# Fitting an antibody to the helical face of a DUF3240 protein

The surface this antibody covers is made mostly of two helices and the loops that follow them. It belongs to a DUF3240 domain-containing protein from Myxococcia, and it mixes acidic side chains with aromatic rings and several arginines. The binder is an antibody Fv. All the structures and binding verdicts here come from prediction, and none has been measured.

Target sequence: MSECLLTLITTPEFEERLVDWLLESHHEGFTTSPCRGHGIHAAQLSTAEQVTGVQRRVAFWIQTRDEEAHAIVRRLGEAFDGVGLHYWITPVVEAGTIGREREAQAR

Starting design: VH: QVQLVQSGAEVKKPGSSVKVSCKASGGTFDDSPISWVRQAPGQGLEWMGGIIPVFGRTNYAQKFQGRVTITADESTSTAYMELSSLRSEDTAVYYCARREWLPDSGKLKVVWGQGTMVTVSS VL: QSVLTQPPSVSGAPGQRVTISCTGGNSNIDAFIRFHWYQQLPGAAPKLLIYGNSKRASGVPDRFSGSQSGTSASLAITGLQADDEADYYCQSLDASIGERFFGGGTQLTVL

In silico complex, binder last:
């Protein structure tokens, strides 16, 4: 099976809802990271962001199988219609846990 | 609108197995996780495991690992929970529950089956 | 691994506020990060009240609220009504093992 990384970019305001959805709808774990967006989308910026020009964002990193990544994207579109989550799916050449036998990585 | 209908009550002998069904009507079956929860008489709720039907991906409580098997049949919109090597302490009401997100509100909804009484006695 | 501990019972008079605690086990402070609360009326299946620590399920009045601090959660019920007499269960995910746990349940009596 092909491993991939689904990356989702959202706002801090939506982060908690997305965490809840993932924990209730998806059996595998994920990692989040605060990040800064850089772009020109004034209508979508808060007053503070309009002053600074920096968009506060949260990246979600979901390592999973290719079929599951595509299903997550579809289900998010169904669950959160009109939210406009940015995403991409990248292939994973190799993944594992350092210091364990390869069999322990089965999911 | 979504309903979960479970199979009828069963009386089983120790050492045997039971397979409880949970048929979903309304809504989409394959996308929503199905969980199994039991409750012994006068006791609390106990999570047994769950399945995401479209993937057949399961997760089991460690207490039941090796005795429980959860499956789903998308063609009949039915999930199954099979518990083997039954003991008297397995006497309980067994519930299925479906977790889904409502697109309009973005809120979590949990629909429960009516429960299935399984009695284990000699 | 960790279990969720609730008081066996709580009571209150109509119109009062009651709280029900839910405390994770003694060993893994990071294990329980999202708490759900269920109400179970006598003879009925459970009903979701609160999910994700503090969000109300559809149709749940705002006199029900939830909060979380560390590995502990609390359900608060204000304006207590006779129809609130039920058993209440917390549930959370132990992220370290991917297993969900219910608390032992709390019987709420309305005097």
């Amino acid at each position: 099976m092909s491993e991939c990384l689904l990356t989702l970019i959202t706002t801090p305001e939506f982060e908690e809802r997305l965490v809840d959805w993932l924990l209730e709808s998806h059996h595998e774990g994920f990692t989040t990271s605060p990040c800064r967006g850089h772009g020109i989308h004034a209508a979508q910026l808060s007053t503070a962001e309009q002053v600074t020009g920096v968009q506060r964002r949260v990246a979600f990193w979901i390592q999973t199988r290719d079929e599951e990544a595509h299903a997550i994207v579809r289900r998010l579109g169904e669950a959160f219609d009109g939210v406009g989550l940015h995403y991409w799916i990248t292939p994973v050449v190799e993944a594992g846990t350092i210091g364990r036998e390869r069999e322990a990585q089965a999911r | 609108q979504v309903q979960l209908v479970q199979s009828g009550a069963e009386v089983k002998k120790p050492g045997s197995s039971v397979k409880v069904s949970c048929k979903a009507s309304g809504g989409t079956f394959d996308d929503s996780p199905i969980s199994w929860v039991r409750q012994a008489p006068g006791q609390g709720l106990e999570w047994m495991g769950g399945i995401i039907p479209v993937f057949g991906r399961t997760n089991y409580a460690q207490k039941f690992q090796g005795r429980v098997t959860i499956t789903a049949d998308e063609s009949t919109s039915t999930a199954y929970m099979e518990l083997s090597s039954l003991r008297s302490e397995d006497t309980a009401v067994y519930y299925c529950a479906r977790r889904e997100w409502l697109p309009d509100s973005g809120k979590l909804k949990v629909v429960w089956g009516q429960g299935t009484m399984v009695t284990v006695s000699s | 691994q960790s279990v969720l501990t609730q008081p066996p019972s709580v009571s209150g008079a109509p119109g009062q506020r009651v709280t029900i605690s839910c405390t994770g086990g003694n060993s893994n402070i990071d294990a329980f990060i999202r708490f759900h609360w269920y109400q179970q009326l006598p003879g009925a299946a459970p009903k979701l009240l609160i999910y994700g620590n503090s969000k109300r399920a559809s149709g749940v009045p705002d006199r029900f609220s939830g909060s979380q601090s560390g590995t502990s959660a609390s359900l608060a019920i204000t304006g207590l009504q006779a129809d609130d007499e039920a058993d209440y269960y917390c549930q959370s995910l132990d992220a370290s093992i991917g297993e969900r746990f219910f608390g032992g349940g709390t019987q709420l009596t309305v005097l």

Numbering runs sequentially along each chain, without a standard antibody scheme. Binder residues are marked VH or VL, and unmarked residues belong to the target. Each candidate is built from and compared with the current lead, initially the starting design.

## CDR-H3 and the edges of the site

Problem: What does VH W101F do to this aromatic position in CDR-H3?

Solution: It is predicted to be deleterious. The tryptophan rests against D20 and W21 and hydrogen-bonds to S25. Phenylalanine is smaller and has no ring nitrogen to donate a bond, but the candidate cannot be placed reliably on the target, so the cause is uncertain. The current lead stands.

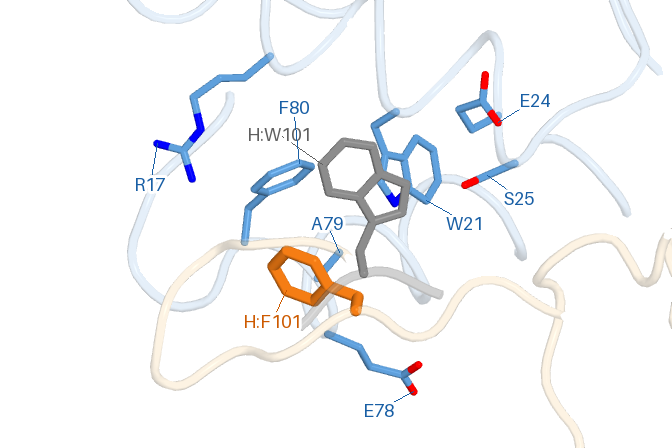
VH W101F, overlaid on the earlier pose near W21, E24, S25 and F80, with the old side chain gray, the new one orange and target residues blue. Each close-up shows one of several predicted models, with close polar atoms joined by dashes; the discussion ignores those that don't recur across predictions.

Problem: How does VH G106E + VL G52T, which replaces two glycines, fare?

Solution: This candidate is expected to be a weaker binder and is dropped. VH G106 in CDR-H3 grazes R17, A79 and F80, while VL G52 in CDR-L2 skims E16 and D20. No dependable complex emerges after the change. Either added side chain might crowd the interface or restrict its loop.

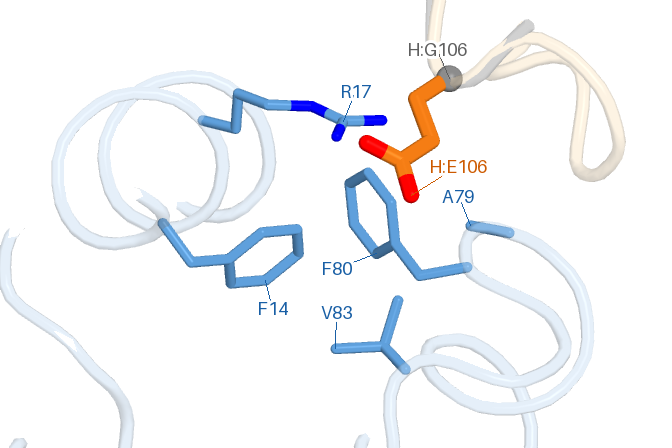
VH G106E, overlaid on the earlier pose near R17, A79 and F80.

Problem: What follows from VH N59S + VL Y51N, in CDR-H2 and the light-chain framework?

Solution: The pair is expected to reduce affinity and is not kept. Neither original residue touches the target consistently, and the candidate's binding geometry is uncertain, so contacts do not explain the loss.

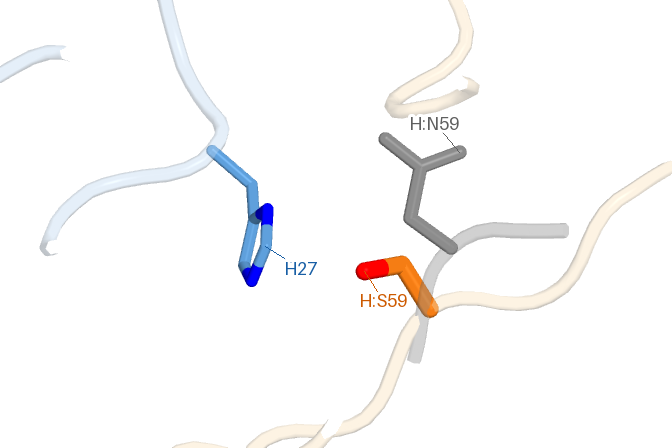
VH N59S beside target H27.

## Around L23 and E24

Problem: What happens when VH R99S shortens a charged side chain in CDR-H3?

Solution: The mutation is predicted to be beneficial, and this candidate becomes the current lead. Arginine forms a salt bridge with E24 and a hydrogen bond to its backbone; serine instead sits against E24 and hydrogen-bonds to it. VL R34 gains a salt bridge to E16 and contact with V19, while VL H36 loses its packing against E24. A small polar residue may let the whole Fv settle more comfortably, outweighing the lost charge pair.

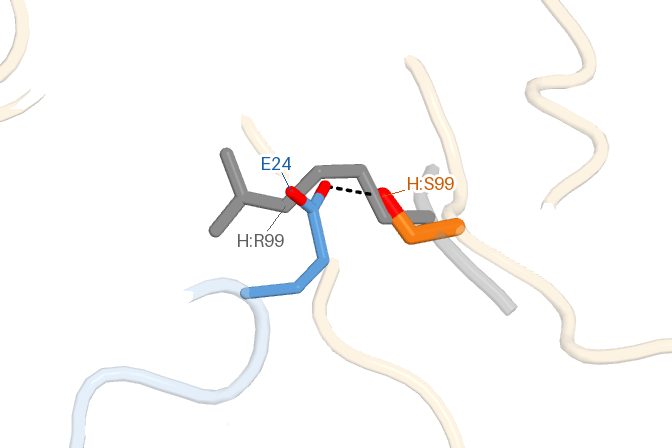
VH R99S beside target E24.

Problem: Where does VH N59L + VL R100H take the design?

Solution: Weaker binding is expected, so the current lead stays. VH N59 only brushes H26, whereas VL R100 in CDR-L3 hydrogen-bonds to the L23 backbone. The new contacts cannot be assigned. Histidine may be too short to reach that backbone, although the leucine could also contribute.

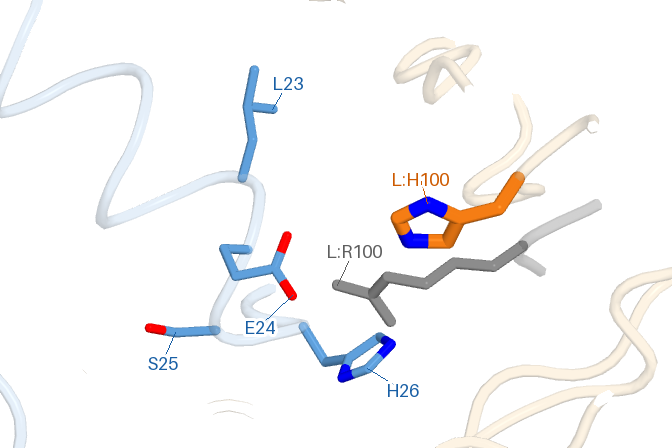
VL R100H with target L23, E24, S25 and H26.

## The heavy-chain loops across both helices

Problem: What is the effect of making a CDR-H2 position polar with VH I52N?

Solution: It is predicted to be neutral and is not adopted. Isoleucine lies against H26, while asparagine makes only glancing contact with H27 and R75. That particular hydrophobic contact appears dispensable here.

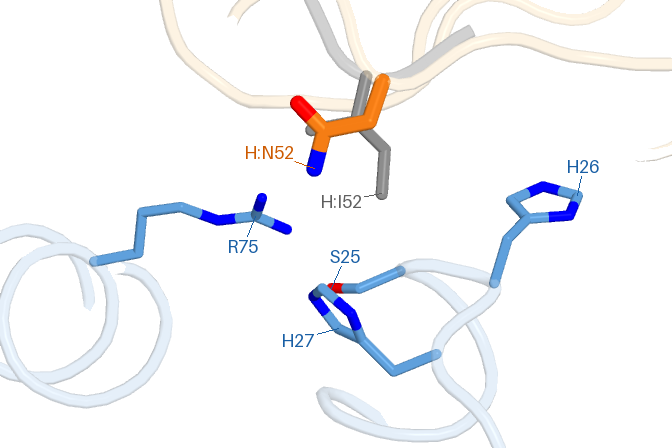
VH I52N among target S25, H26, H27 and R75.

Problem: How does VH D30S + VH W101F behave on the current lead?

Solution: Predicted affinity is about unchanged, and neither mutation is kept. VH position 30 has no lasting target contact with either residue. The tryptophan meets D20, W21, E24 and F80, and phenylalanine retains all but F80. Given its earlier result, tolerance of the smaller ring seems to depend on the surrounding sequence.

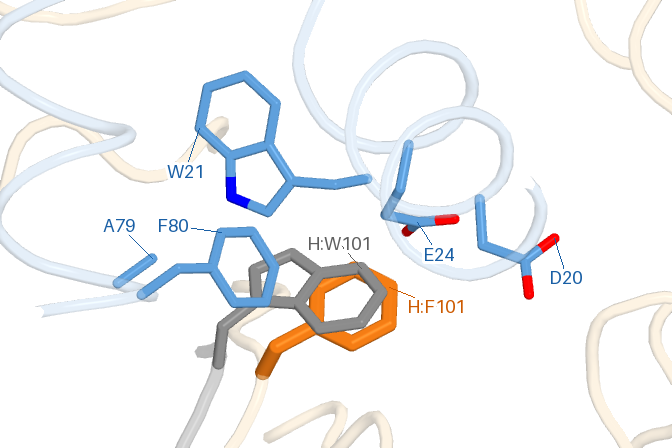
VH W101F with target D20, W21, E24, A79 and F80.

Problem: Does VH N59Q + VH P103G alter the fit?

Solution: The combination is predicted to be neutral, leaving the current lead in place. Glutamine brushes H26 just as asparagine does. The proline lightly touches E78 through D81, whereas glycine forms a main-chain hydrogen bond with D81. VH R57 also gains packing against E28, and VH W101 against A79. Glycine's flexibility may offset these gains; extra contacts need not improve a design.

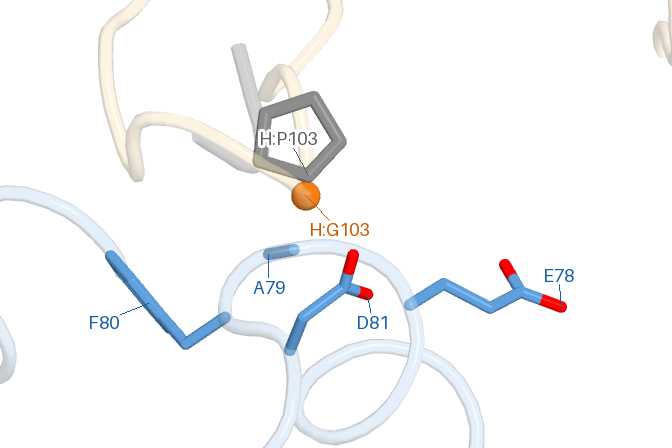
VH P103G beside target E78, A79, F80 and D81.

Problem: What does one more carbon do in VH V54I?

Solution: Little change in affinity is expected, and valine stays. Both side chains only just reach R74, which suggests a peripheral position.

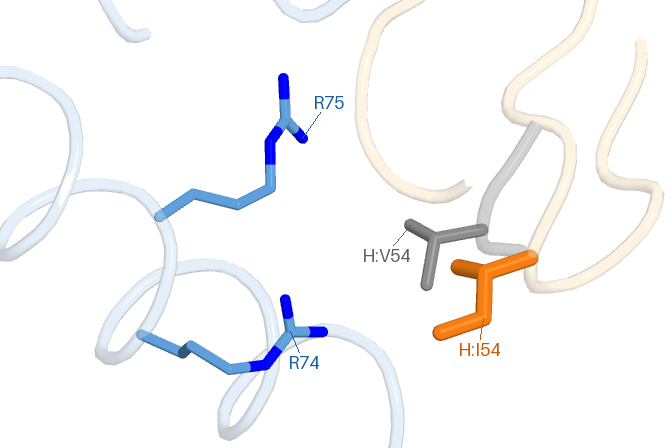
VH V54I near target R74 and R75.

## CDR-H3 and the flanking arginines

Problem: How does CDR-H3 respond to VH G106P + VH L108S?

Solution: The pair is predicted to be strongly deleterious and is discarded. The glycine lightly touches R17 and F80, and the leucine presses against E24. The candidate has no trustworthy bound arrangement. Proline could distort the loop and serine could give up the leucine's packing, but their effects cannot be separated.

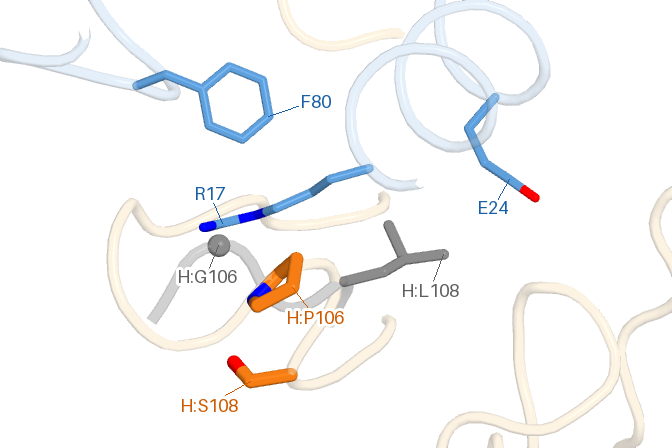
VH G106P + VH L108S with target R17, E24 and F80.

Problem: What comes of the charge changes in VH D104K + VL R100S?

Solution: They are expected to reduce affinity and are left behind. VH D104 grazes D81, and VL R100 bonds to the L23 backbone. Lysine might seem a natural partner for D81, but no reliable complex supports that pairing. Serine's short reach is one possible cause of the loss.

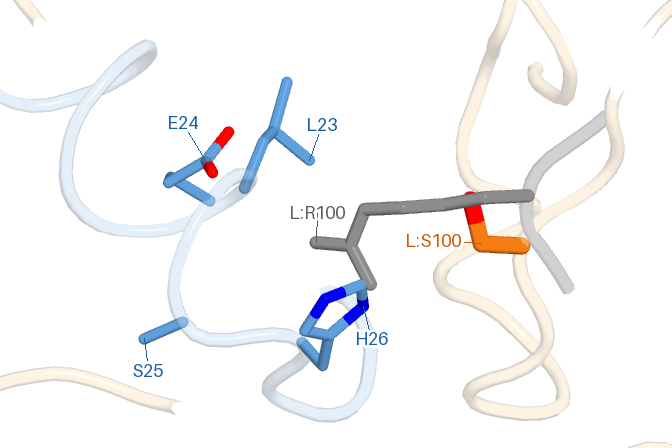
VL R100S near target L23, E24, S25 and H26.

Problem: What if VH R57I puts a hydrophobic residue into CDR-H2?

Solution: A weaker binder is expected, so arginine remains. It lies along E68 and forms a salt bridge with it. Isoleucine's placement is unresolved, but it cannot pair with that negative charge, which plausibly accounts for the decline.

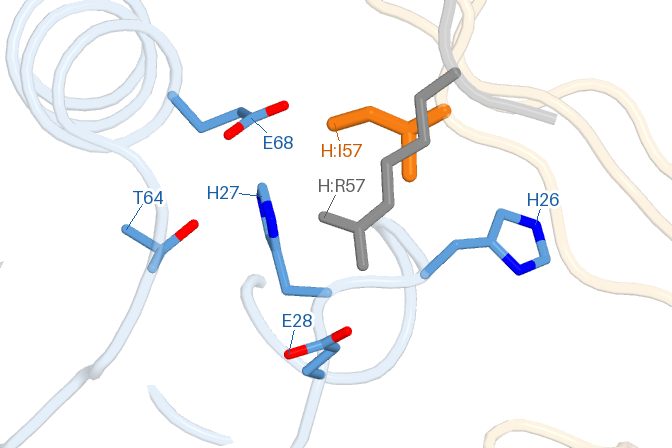
VH R57I with target H27, E28 and E68.

Problem: How does VL R100Y perform by itself?

Solution: It is expected to reduce affinity sharply and is rejected. Arginine donates a hydrogen bond to the L23 backbone, while the tyrosine candidate finds no convincing position on the target. Together with the histidine and serine candidates, this suggests that the site favors arginine's long, flexible, positively charged side chain.

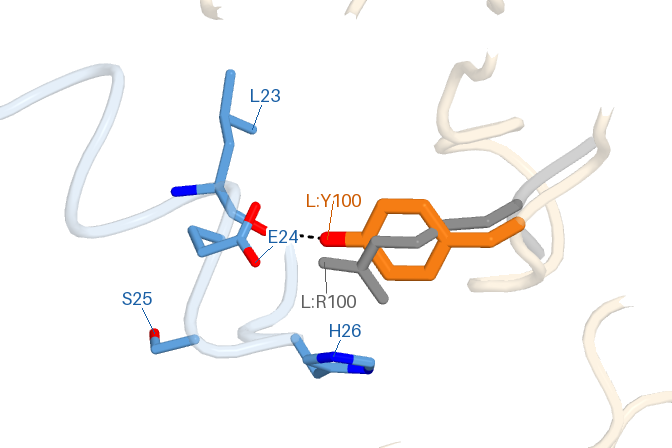
VL R100Y beside target L23, E24, S25 and H26.

## CDR-H2 and the histidine loop

Problem: What do the two added hydroxyls of VH G50S + VH F55Y bring?

Solution: They are expected to enhance affinity, and both enter the current lead. Glycine has no persistent contact, but serine hydrogen-bonds to H27. Tyrosine preserves phenylalanine's packing against E68 and A71. Elsewhere, VH R57 settles against H27 and E28, and VH W101 against A79. Closer engagement of the H27 loop may explain the gain, though neither mutation is tested alone.

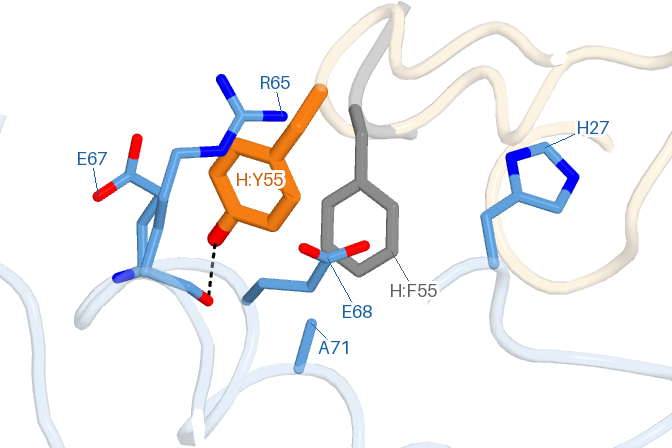
VH F55Y with target H27, R65, E68 and A71.

Problem: What is the result of VH T58A + VL A57P?

Solution: The pair is predicted to be beneficial and is carried forward. VH position 58 skims H27 before and after, and VL position 57 in CDR-L2 has no regular contact either way, so direct contacts offer no explanation. Elsewhere, VH Y55 trades packing against A71 for H26 and H27, and VL K55 gains packing against D20. VH R57 loses its packing against E28, as does VH W101 against E24. An indirect shift in the loops is possible.

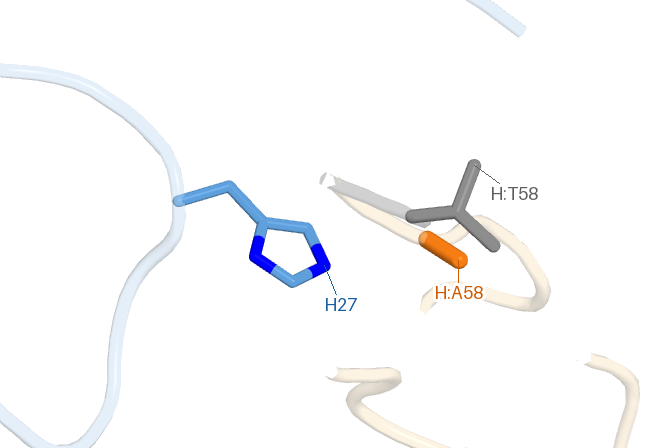
VH T58A beside target H27.

## The aromatic patch at W21

Problem: How does VH W101F + VL S54N compare with the current lead?

Solution: It is expected to bind about equally well and is not adopted. Phenylalanine keeps D20 and W21 and adds E24, but gives up A79, F80 and the hydrogen bond to S25. VL position 54 makes no stable contact in either form. VL L93 gains contact with L23, while VH P103 loses its backbone bond to D81 and VL K55 its packing against D20. The S25 bond therefore seems inessential in this setting.

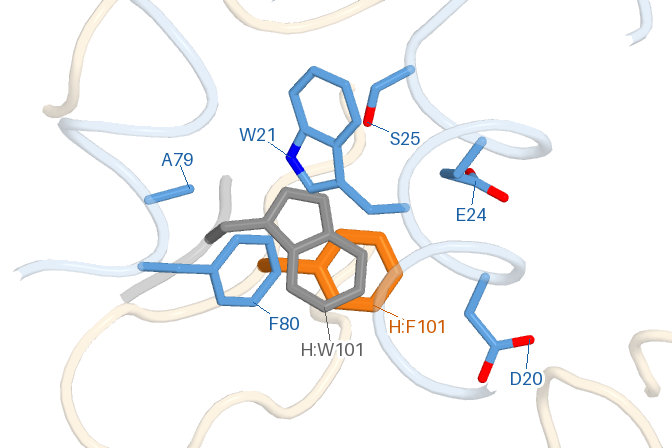
VH W101F among target D20, W21, E24, S25, A79 and F80.

## The whole interface

The best design carries VH G50S + VH F55Y + VH T58A + VH R99S + VL A57P. It is expected to be a much stronger binder than the start, although its interface is predicted with only moderate confidence.

Final design: VH: QVQLVQSGAEVKKPGSSVKVSCKASGGTFDDSPISWVRQAPGQGLEWMGSIIPVYGRANYAQKFQGRVTITADESTSTAYMELSSLRSEDTAVYYCARSEWLPDSGKLKVVWGQGTMVTVSS VL: QSVLTQPPSVSGAPGQRVTISCTGGNSNIDAFIRFHWYQQLPGAAPKLLIYGNSKRPSGVPDRFSGSQSGTSASLAITGLQADDEADYYCQSLDASIGERFFGGGTQLTVL

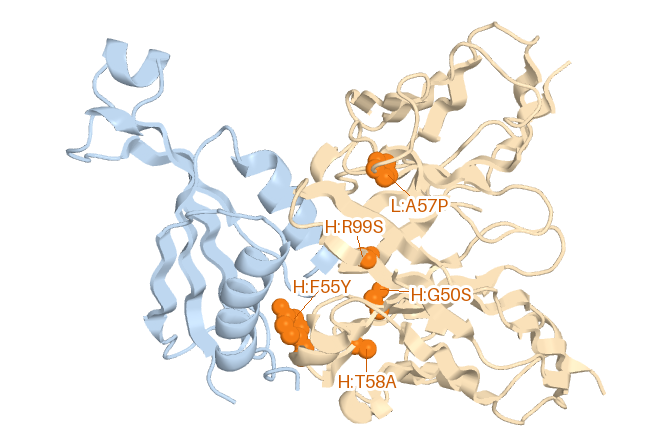
The final complex, with the target pale blue, the binder pale orange and side chains that differ from the start as orange spheres.

The predictions favor positive side chains facing the target's acidic residues: VL R34 and VL K55 at the E16 and D20 patch, and VH R57 at E28 and E68. They also favor keeping VL R100 for the L23 backbone. Charge pairing has limits, however, since a small hydrogen-bonding serine at VH 99 is preferred to arginine opposite E24.

The modelled interface places an aromatic ring at VH 101 against D20 and W21, with tryptophan the safer choice across backgrounds. CDR-H2 covers H26 and H27 with packing and hydrogen bonds, notably from VH Y55 and VH R57. The favored tyrosine comes paired with VH S50, whose bond to H27 is not evident in the final complex.

The clearest things to avoid are a hydrophobic replacement for VH R57 and the loss of VL R100. With less certainty, because those mutations come in pairs, the predictions also favor leaving glycine at VH 106 and VL 52, and leucine at VH 108 against E24.